The target was an ArsR family transcriptional regulator from Rudaea sp.

Target sequence: MPYRRGRILALLKVSNENGMSGPLLRTTLQGFGYKCDADTFAIDIDWLSRHGLLRSRDVGGIEMTTLTQRGRDVVTGNLEIPGVKLIED

Starting minibinder sequence: SSDKAIEIIKKKIKSNKENPEEMEELLKELKEFNKFAEEIGKKGKKEFEKEFKKRVKKILKKYKKYPKAAKIFGAFAANVAAVILEKINN

Modelled complex:
């Protein structure tokens, strides 16, 4: 879902350089009303990672995600990627 | 870094006015927990993991009757653990 992917990137932008853990990111998406079970969330993270918009890494068994420069350019509107749509906060 | 995660949660809570007293108590708990975690993170990995797990268990027991608050806290705690463990390993 392009709007859910856009929300993920927007949340990572405001989380700064350390990024956001997968559990917190997913719980926050659900709080915004996105349908986001574990499989759906994993699909979006994989999609965003394969497109170079975020990086995902394991820290002590905890998934940690951070925004790449390319991902930041998408969130700020300096780059448009089919499959990502932004929602104003 | 985890301070910004608290701000994201605070914004979400304020936009949803369900159970404001429960959510305000949760925000206070998140801030206190974050400060605690940063302090024990300075003591090294072994002490951090021991004390962090102990405090998480205590807080989750406190929120046993408040599943929404417990879920938010658990997700926040995982975030805090990842941030601090990464700093320790560097």
């Amino acid at each position: 879902m392009p709007y859910r992917r856009g929300r993920i990137l927007a949340l990572l932008k405001v989380s700064n350089e350390n990024g956001m853990s997968g559990p917190l990111l997913r719980t926050t998406l659900q709080g915004f009303g996105y349908k986001c079970d574990a499989d759906t969330f994993a699909i979006d993270i994989d999609w965003l990672s394969r497109h170079g918009l975020l990086r995902s890494r394991d820290v002590g068994g905890i998934e940690m995600t951070t925004l790449t420069q390319r991902g930041r350019d998408v969130v700020t509107g300096n780059l448009e990627i089919p499959g990502v749509k932004l929602i104003e906060d | 870094s985890s301070d910004k995660a608290i701000e994201i949660i605070k914004k979400k809570i304020k936009s949803n006015k369900e159970n404001p007293e429960e959510m305000e108590e949760l925000l206070k708990e998140l801030k206190e927990f974050n400060k605690f975690a940063e302090e024990i993170g300075k003591k090294g990995k072994k002490e951090f993991e021991k004390e962090f797990k102990k405090r998480v268990k205590k807080i989750l027991k406190k929120y046993k009757k408040y599943p929404k608050a417990a879920k938010i806290f658990g997700a926040f705690a995982a975030n805090v653990a990842a941030v601090i463990l990464e700093k320790i390993n560097n």

All structures, and the effect of every replacement, were inferred from computer predictions rather than measured.

## Step 1: A75S

The complex formed with the binder bearing A75S was predicted to be looser than with the incumbent, the starting design, which was kept. In binder helix 4, A75 had nestled against target P23, L24 and T27. The serine variant could not be placed reliably, perhaps because a hydroxyl is costly to bury in this largely nonpolar patch.

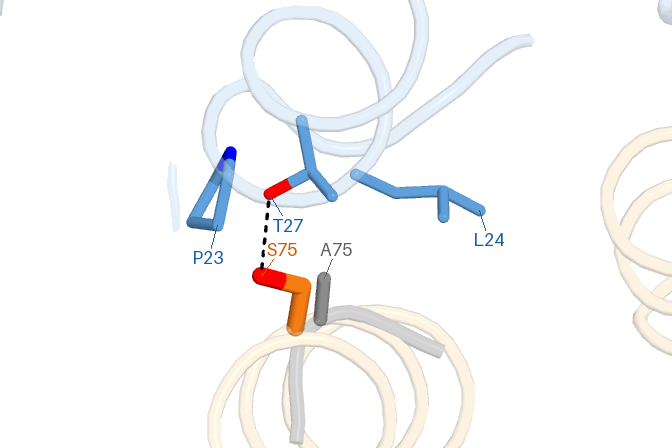
A75S beside target P23, L24 and T27, with the old side chain gray, the new one orange and target residues blue. These views use one predicted model apiece and draw its polar contacts as dashes; the text counts only contacts that most of the models share.

## Step 2: I9W and A78S

Against the incumbent, I9W with A78S likely lost on predicted binding and was dropped. I9, in binder helix 1, had rested against target L24, and A78, in helix 4, against target P23. The variant's position was uncertain, so either tryptophan's bulk or serine's polarity could have been responsible.

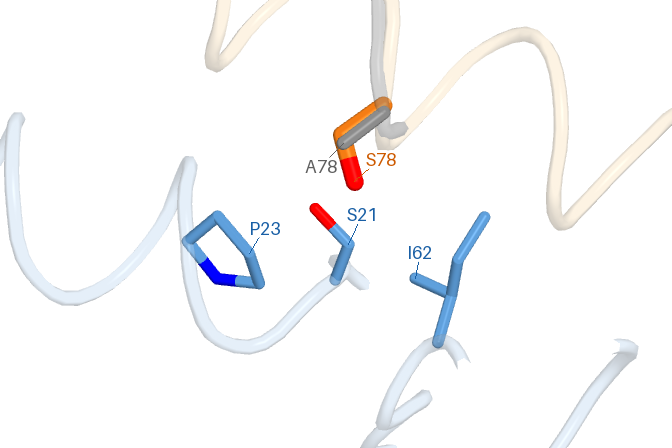
A78S, overlaid on the earlier design's pose, near target S21, P23 and I62.

## Step 3: S1H and K4S

The mutant carrying S1H and K4S was classed as affinity-reducing in the model and set aside. The binder's terminal S1 had grazed target N16 and N18, while K4 in helix 1 lay against target S15 and N16. Shortening the lysine may have withdrawn support from this loop, but no dependable arrangement emerged to show it.

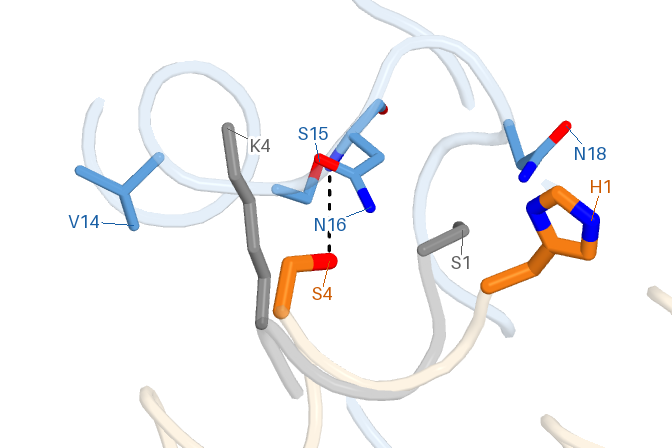
K4S and S1H near target V14, S15, N16 and N18.

## Step 4: K71F and F76I

With K71F and F76I, the complex was expected to be looser, and the incumbent stayed. In binder helix 4, K71 had hydrogen-bonded to target Q30, and F76 had brushed target L24. Phenylalanine cannot donate that bond, a plausible cost, although the variant's placement was unresolved and F76I may also have mattered.

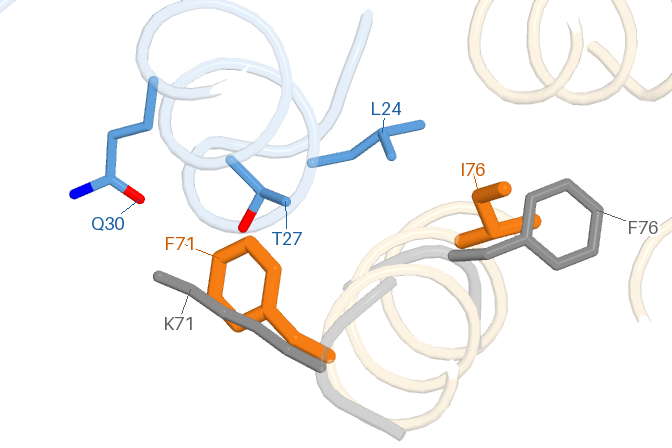
K71F and F76I, overlaid on the earlier pose, near target L24, T27 and Q30.

## Step 5: A78L and A82E

A78L with A82E lost heavily to the incumbent on predicted binding and was discarded. These helix 4 alanines had met nonpolar target residues: A78 touched P23, and A82 touched V59 and I62. The model could not settle on a complex. A carboxylate would suit the latter patch poorly, though the leucine's share was unknown.

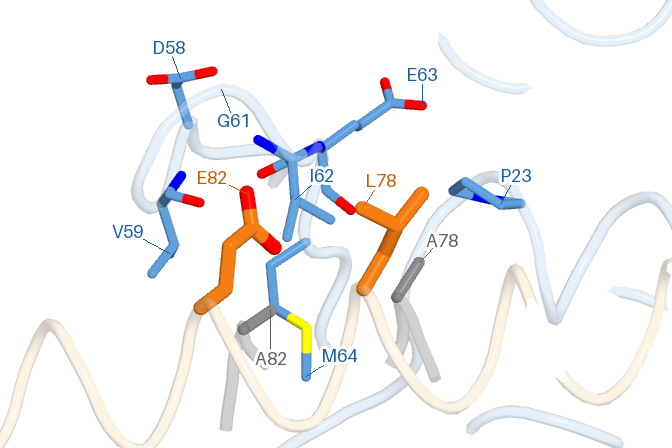
A82E and A78L, overlaid on the earlier pose, near target P23, V59, I62 and M64.

## Step 6: A82G

A82G was classed as affinity-neutral by the prediction and was not adopted. Where alanine had pressed against target V59 and I62, glycine only skimmed them and M64. Binder I8 also lost its contact with target M20. The methyl group at position 82 thus appeared dispensable.

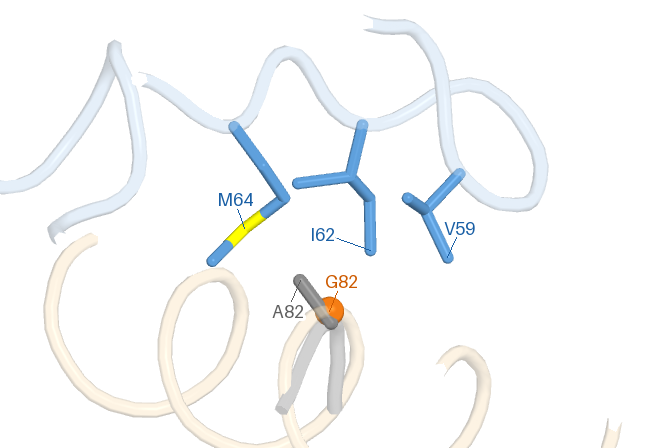
A82G beside target V59, I62 and M64.

## Step 7: A78I and L85P

The binder bearing A78I and L85P was predicted to form a looser complex and was not kept. A78 had contacted target P23, while L85, farther along helix 4, had only just reached target V59. No reliable binding geometry was found. Proline disrupts helices and isoleucine favors them less than alanine, so both could have unsettled helix 4.

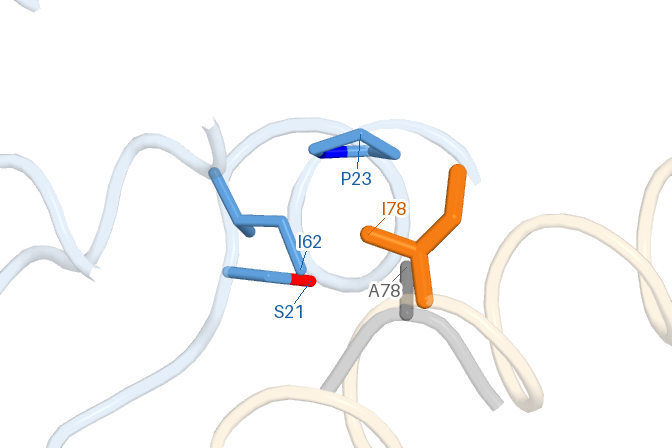
A78I near target S21, P23 and I62.

## Step 8: I72K and A78S

Against the incumbent, I72K with A78S was computed to lose by a wide margin and was dropped. Binder I72, in helix 4, had lightly touched target T27, and A78 had leaned on target P23. Both replacements made nonpolar positions polar, which may have harmed the interface or the binder's fold, but the variant's placement was too doubtful to tell.

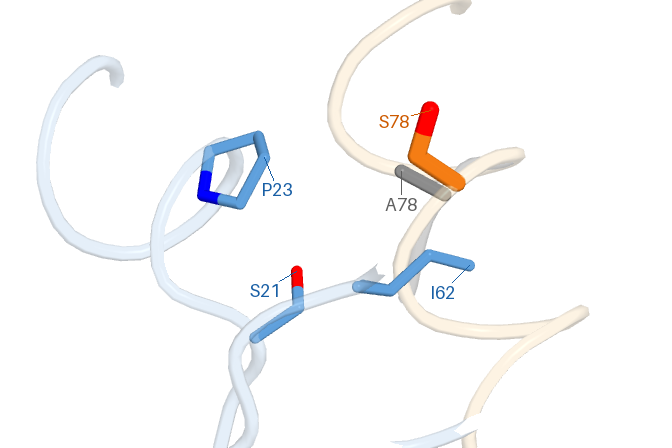
A78S, overlaid on the earlier pose, near target S21, P23 and I62.

## Step 9: A82V and E86T

The A82V and E86T mutant was predicted to be strongly affinity-reducing and was rejected. Late in binder helix 4, E86 had formed a salt bridge with target R57 and shared target V59 with A82. Threonine removed the charge, and valine added bulk at a close contact. Without a trustworthy model of the complex, these effects could not be separated.

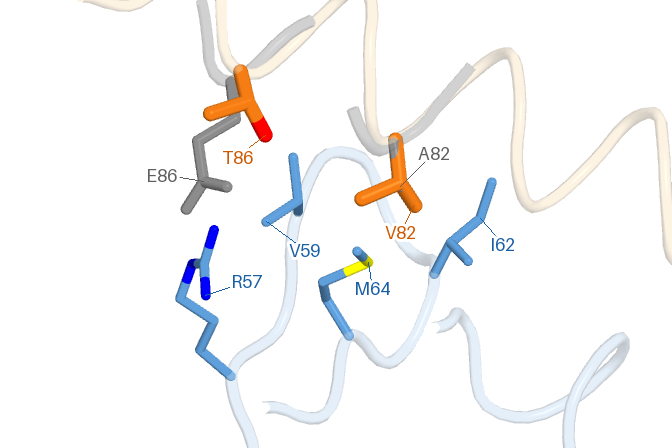
A82V and E86T near target R57, V59, I62 and M64.

## Step 10: A75D and A82E

With A75D and A82E, the modelled complex was much looser, so the incumbent stood. Binder A75 had fitted against target P23, L24 and T27, and A82 against target V59 and I62. The variant found no convincing position, plausibly because both mostly nonpolar patches now faced charges that prefer water.

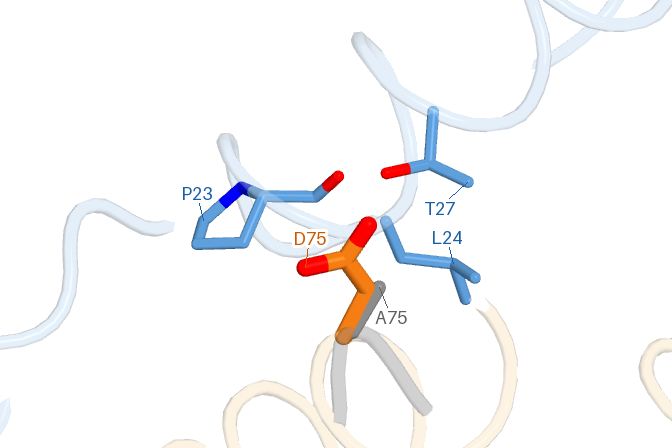
A75D, overlaid on the earlier pose, beside target P23, L24 and T27.

## Step 11: A82P and K87D

A82P with K87D fell far behind the incumbent on predicted binding and was discarded. Binder K87, near the end of helix 4, had made only glancing contact with target N18. The new contacts could not be determined. Proline may have distorted the helix where A82 had met target V59 and I62, although the charge reversal at 87 could also have contributed.

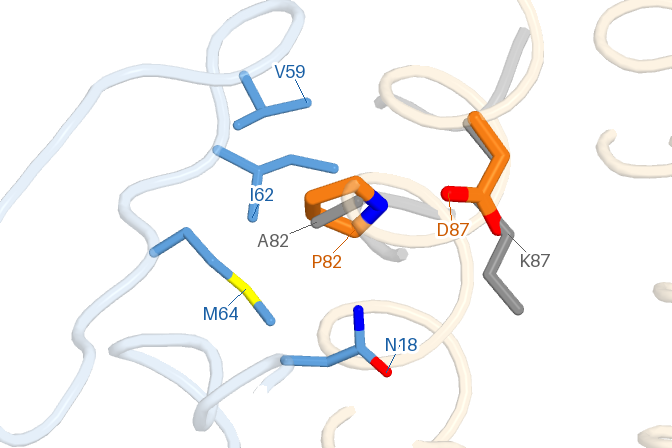
A82P and K87D, overlaid on the earlier pose, near target N18, V59, I62 and M64.

## Step 12: N79S

N79S was classed as strongly affinity-reducing in the model and was not retained. In binder helix 4, N79 had hydrogen-bonded to both the backbone and side chain of target S21, while lying against S21 and L24. The variant could not be positioned with confidence. Serine was probably too short to bond and fill space in the same way.

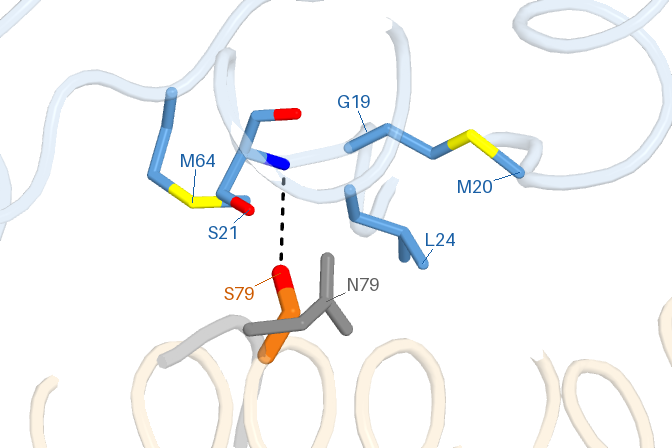
N79S near target G19, M20, S21, L24 and M64.

## Step 13: K71R and A82E

The complex with K71R and A82E was expected to be much looser, leaving the starting design as incumbent. Arginine could in principle have preserved binder K71's hydrogen bond to target Q30, though no credible arrangement was obtained. Glutamate facing target V59 and I62 was the likelier culprit: every variant containing it had fared badly, although it was never tried alone.

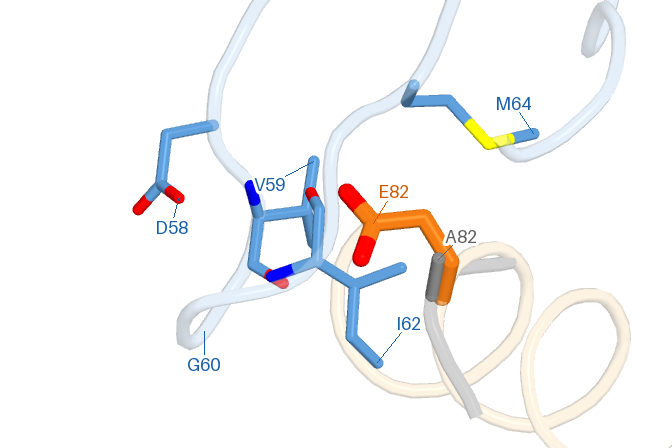
A82E, overlaid on the earlier pose, near target D58, V59, G60, I62 and M64.

## Step 14: K12V

Against the incumbent, K12V won decisively on predicted binding and took its place. In binder helix 1, K12 had touched target G31 and hydrogen-bonded to its backbone. Valine gave up that bond but settled against target T28, G31 and F32, while binder K4 lost its close contact with target N16. A compact hydrophobic group apparently suited this helical surface better than a flexible, charged one.

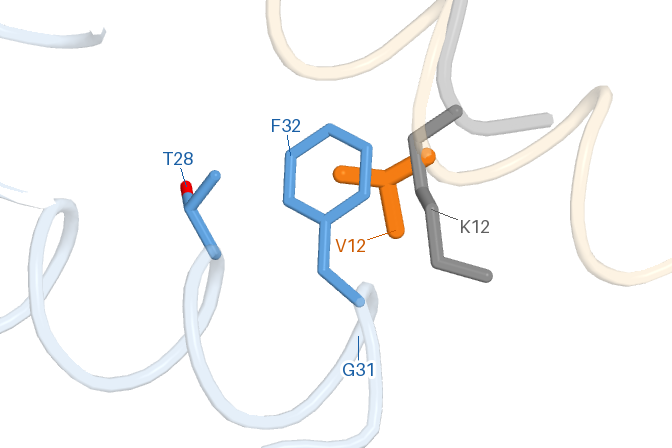
K12V beside target T28, G31 and F32.

## Step 15: N79H and A81L

The mutant adding N79H and A81L was predicted to be affinity-enhancing and became the incumbent. Binder H79 kept the hydrogen bond to the backbone of target S21 and the contacts with S21 and L24, losing the side-chain bond but reaching target M20. Nearby in helix 4, L81 lay against target I62, which alanine had scarcely reached. Either added contact could have explained the gain.

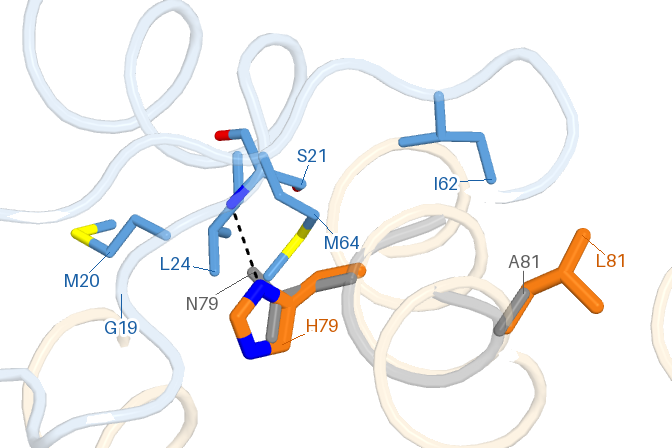
N79H and A81L near target M20, S21, L24, I62 and M64.

## Step 16: V80T and V83F

The binder bearing V80T and V83F was predicted to form a much looser complex and was dropped. Position 80 in helix 4 had no persistent target contact with either residue. F83 pressed against target N18, whereas valine had skimmed N18 and M64. Binder I8 gained contact with target T28, but binder S1 lost a backbone hydrogen bond to target N16. These shifts did not readily explain so large a loss.

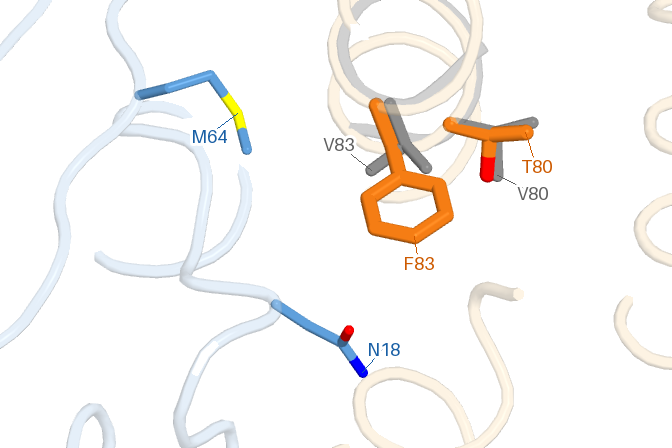
V83F and V80T with target N18 and M64.

## Step 17: L81V

L81V likely tied with the incumbent on predicted binding, and leucine stayed. The shorter valine only brushed target I62, so close contact there seemed to matter little. This hinted that H79 had supplied the earlier gain, without establishing it.

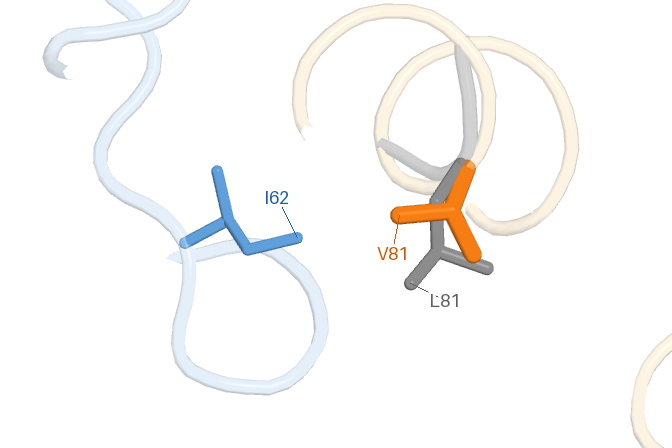
L81V beside target I62.

## Step 18: S15K and A78K

The S15K and A78K mutant was classed as affinity-enhancing by the prediction and became the incumbent. In binder helix 1, S15 had grazed target G31, whereas K15 lay against target F32. In helix 4, K78 maintained alanine's contact with target P23. Lysine's hydrocarbon stem can cover nonpolar surface while its charge stays in water, which might have helped at either site.

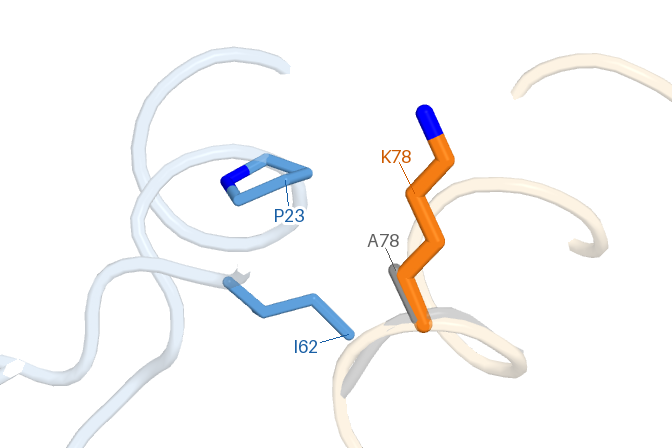
A78K near target P23 and I62.

## Step 19: K4L and A75E

With K4L and A75E, the complex was computed to be much looser, and the incumbent was kept. Binder L4 rested against target S15, where lysine had skimmed V14, S15 and N16. Binder E75 still met target P23 and L24 but lost T27. Binder K78 also lost target P23, while binder I8 gained target T28. A larger, charged residue at 75 may have displaced helix 4, though K4L could not be cleared.

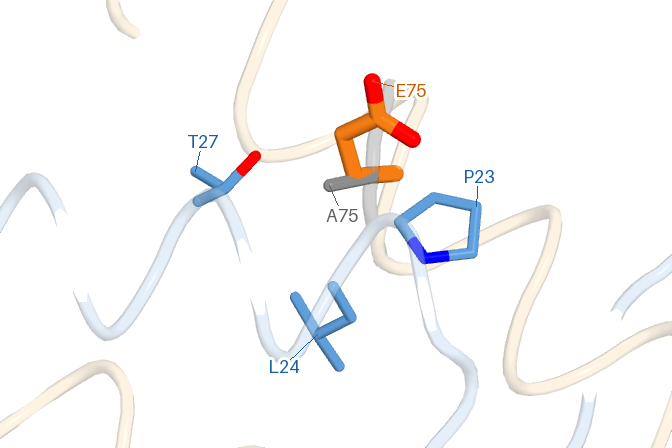
A75E beside target P23, L24 and T27.

## The resulting design

The best design came from step 18 and carried K12V, S15K, A78K, N79H and A81L. It was predicted to bind far better than the starting design, with a confidently modelled interface.

Final sequence: SSDKAIEIIKKVIKKNKENPEEMEELLKELKEFNKFAEEIGKKGKKEFEKEFKKRVKKILKKYKKYPKAAKIFGAFAKHVLAVILEKINN

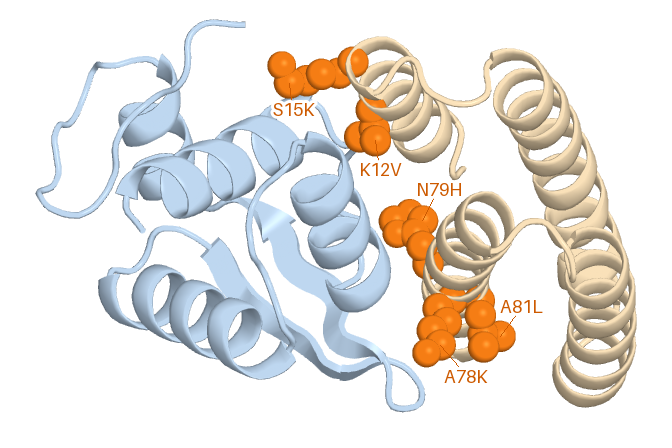
The final complex, with the target pale blue, the binder pale orange and side chains that differ from the start as orange spheres.

## What the target wants from a binder

The predictions favored a largely nonpolar interface carried by binder helices 1 and 4. In helix 1, the clearest preference was for valine over lysine at 12, facing target T28, G31 and F32. Alongside it, I8 covered target V14 and M20, I9 met L24, and K15 met F32.

In helix 4, the predictions favored alanine at 75, against target P23, L24 and T27, and a small residue at 82, against target V59, I62 and M64. Position 79 appeared to need the reach to contact target L24 and bond to the S21 backbone, as histidine and asparagine did. Position 78 accommodated alanine or lysine, and 81 accepted leucine or valine. Binder K71 and E86 supplied polar links to target Q30 and R57, although neither was tested alone.

The predictions disfavored serine at 75 or 79. On the weaker evidence of paired replacements, they also argued against acidic residues at 75 or 82, greater bulk at 82, and proline within helix 4.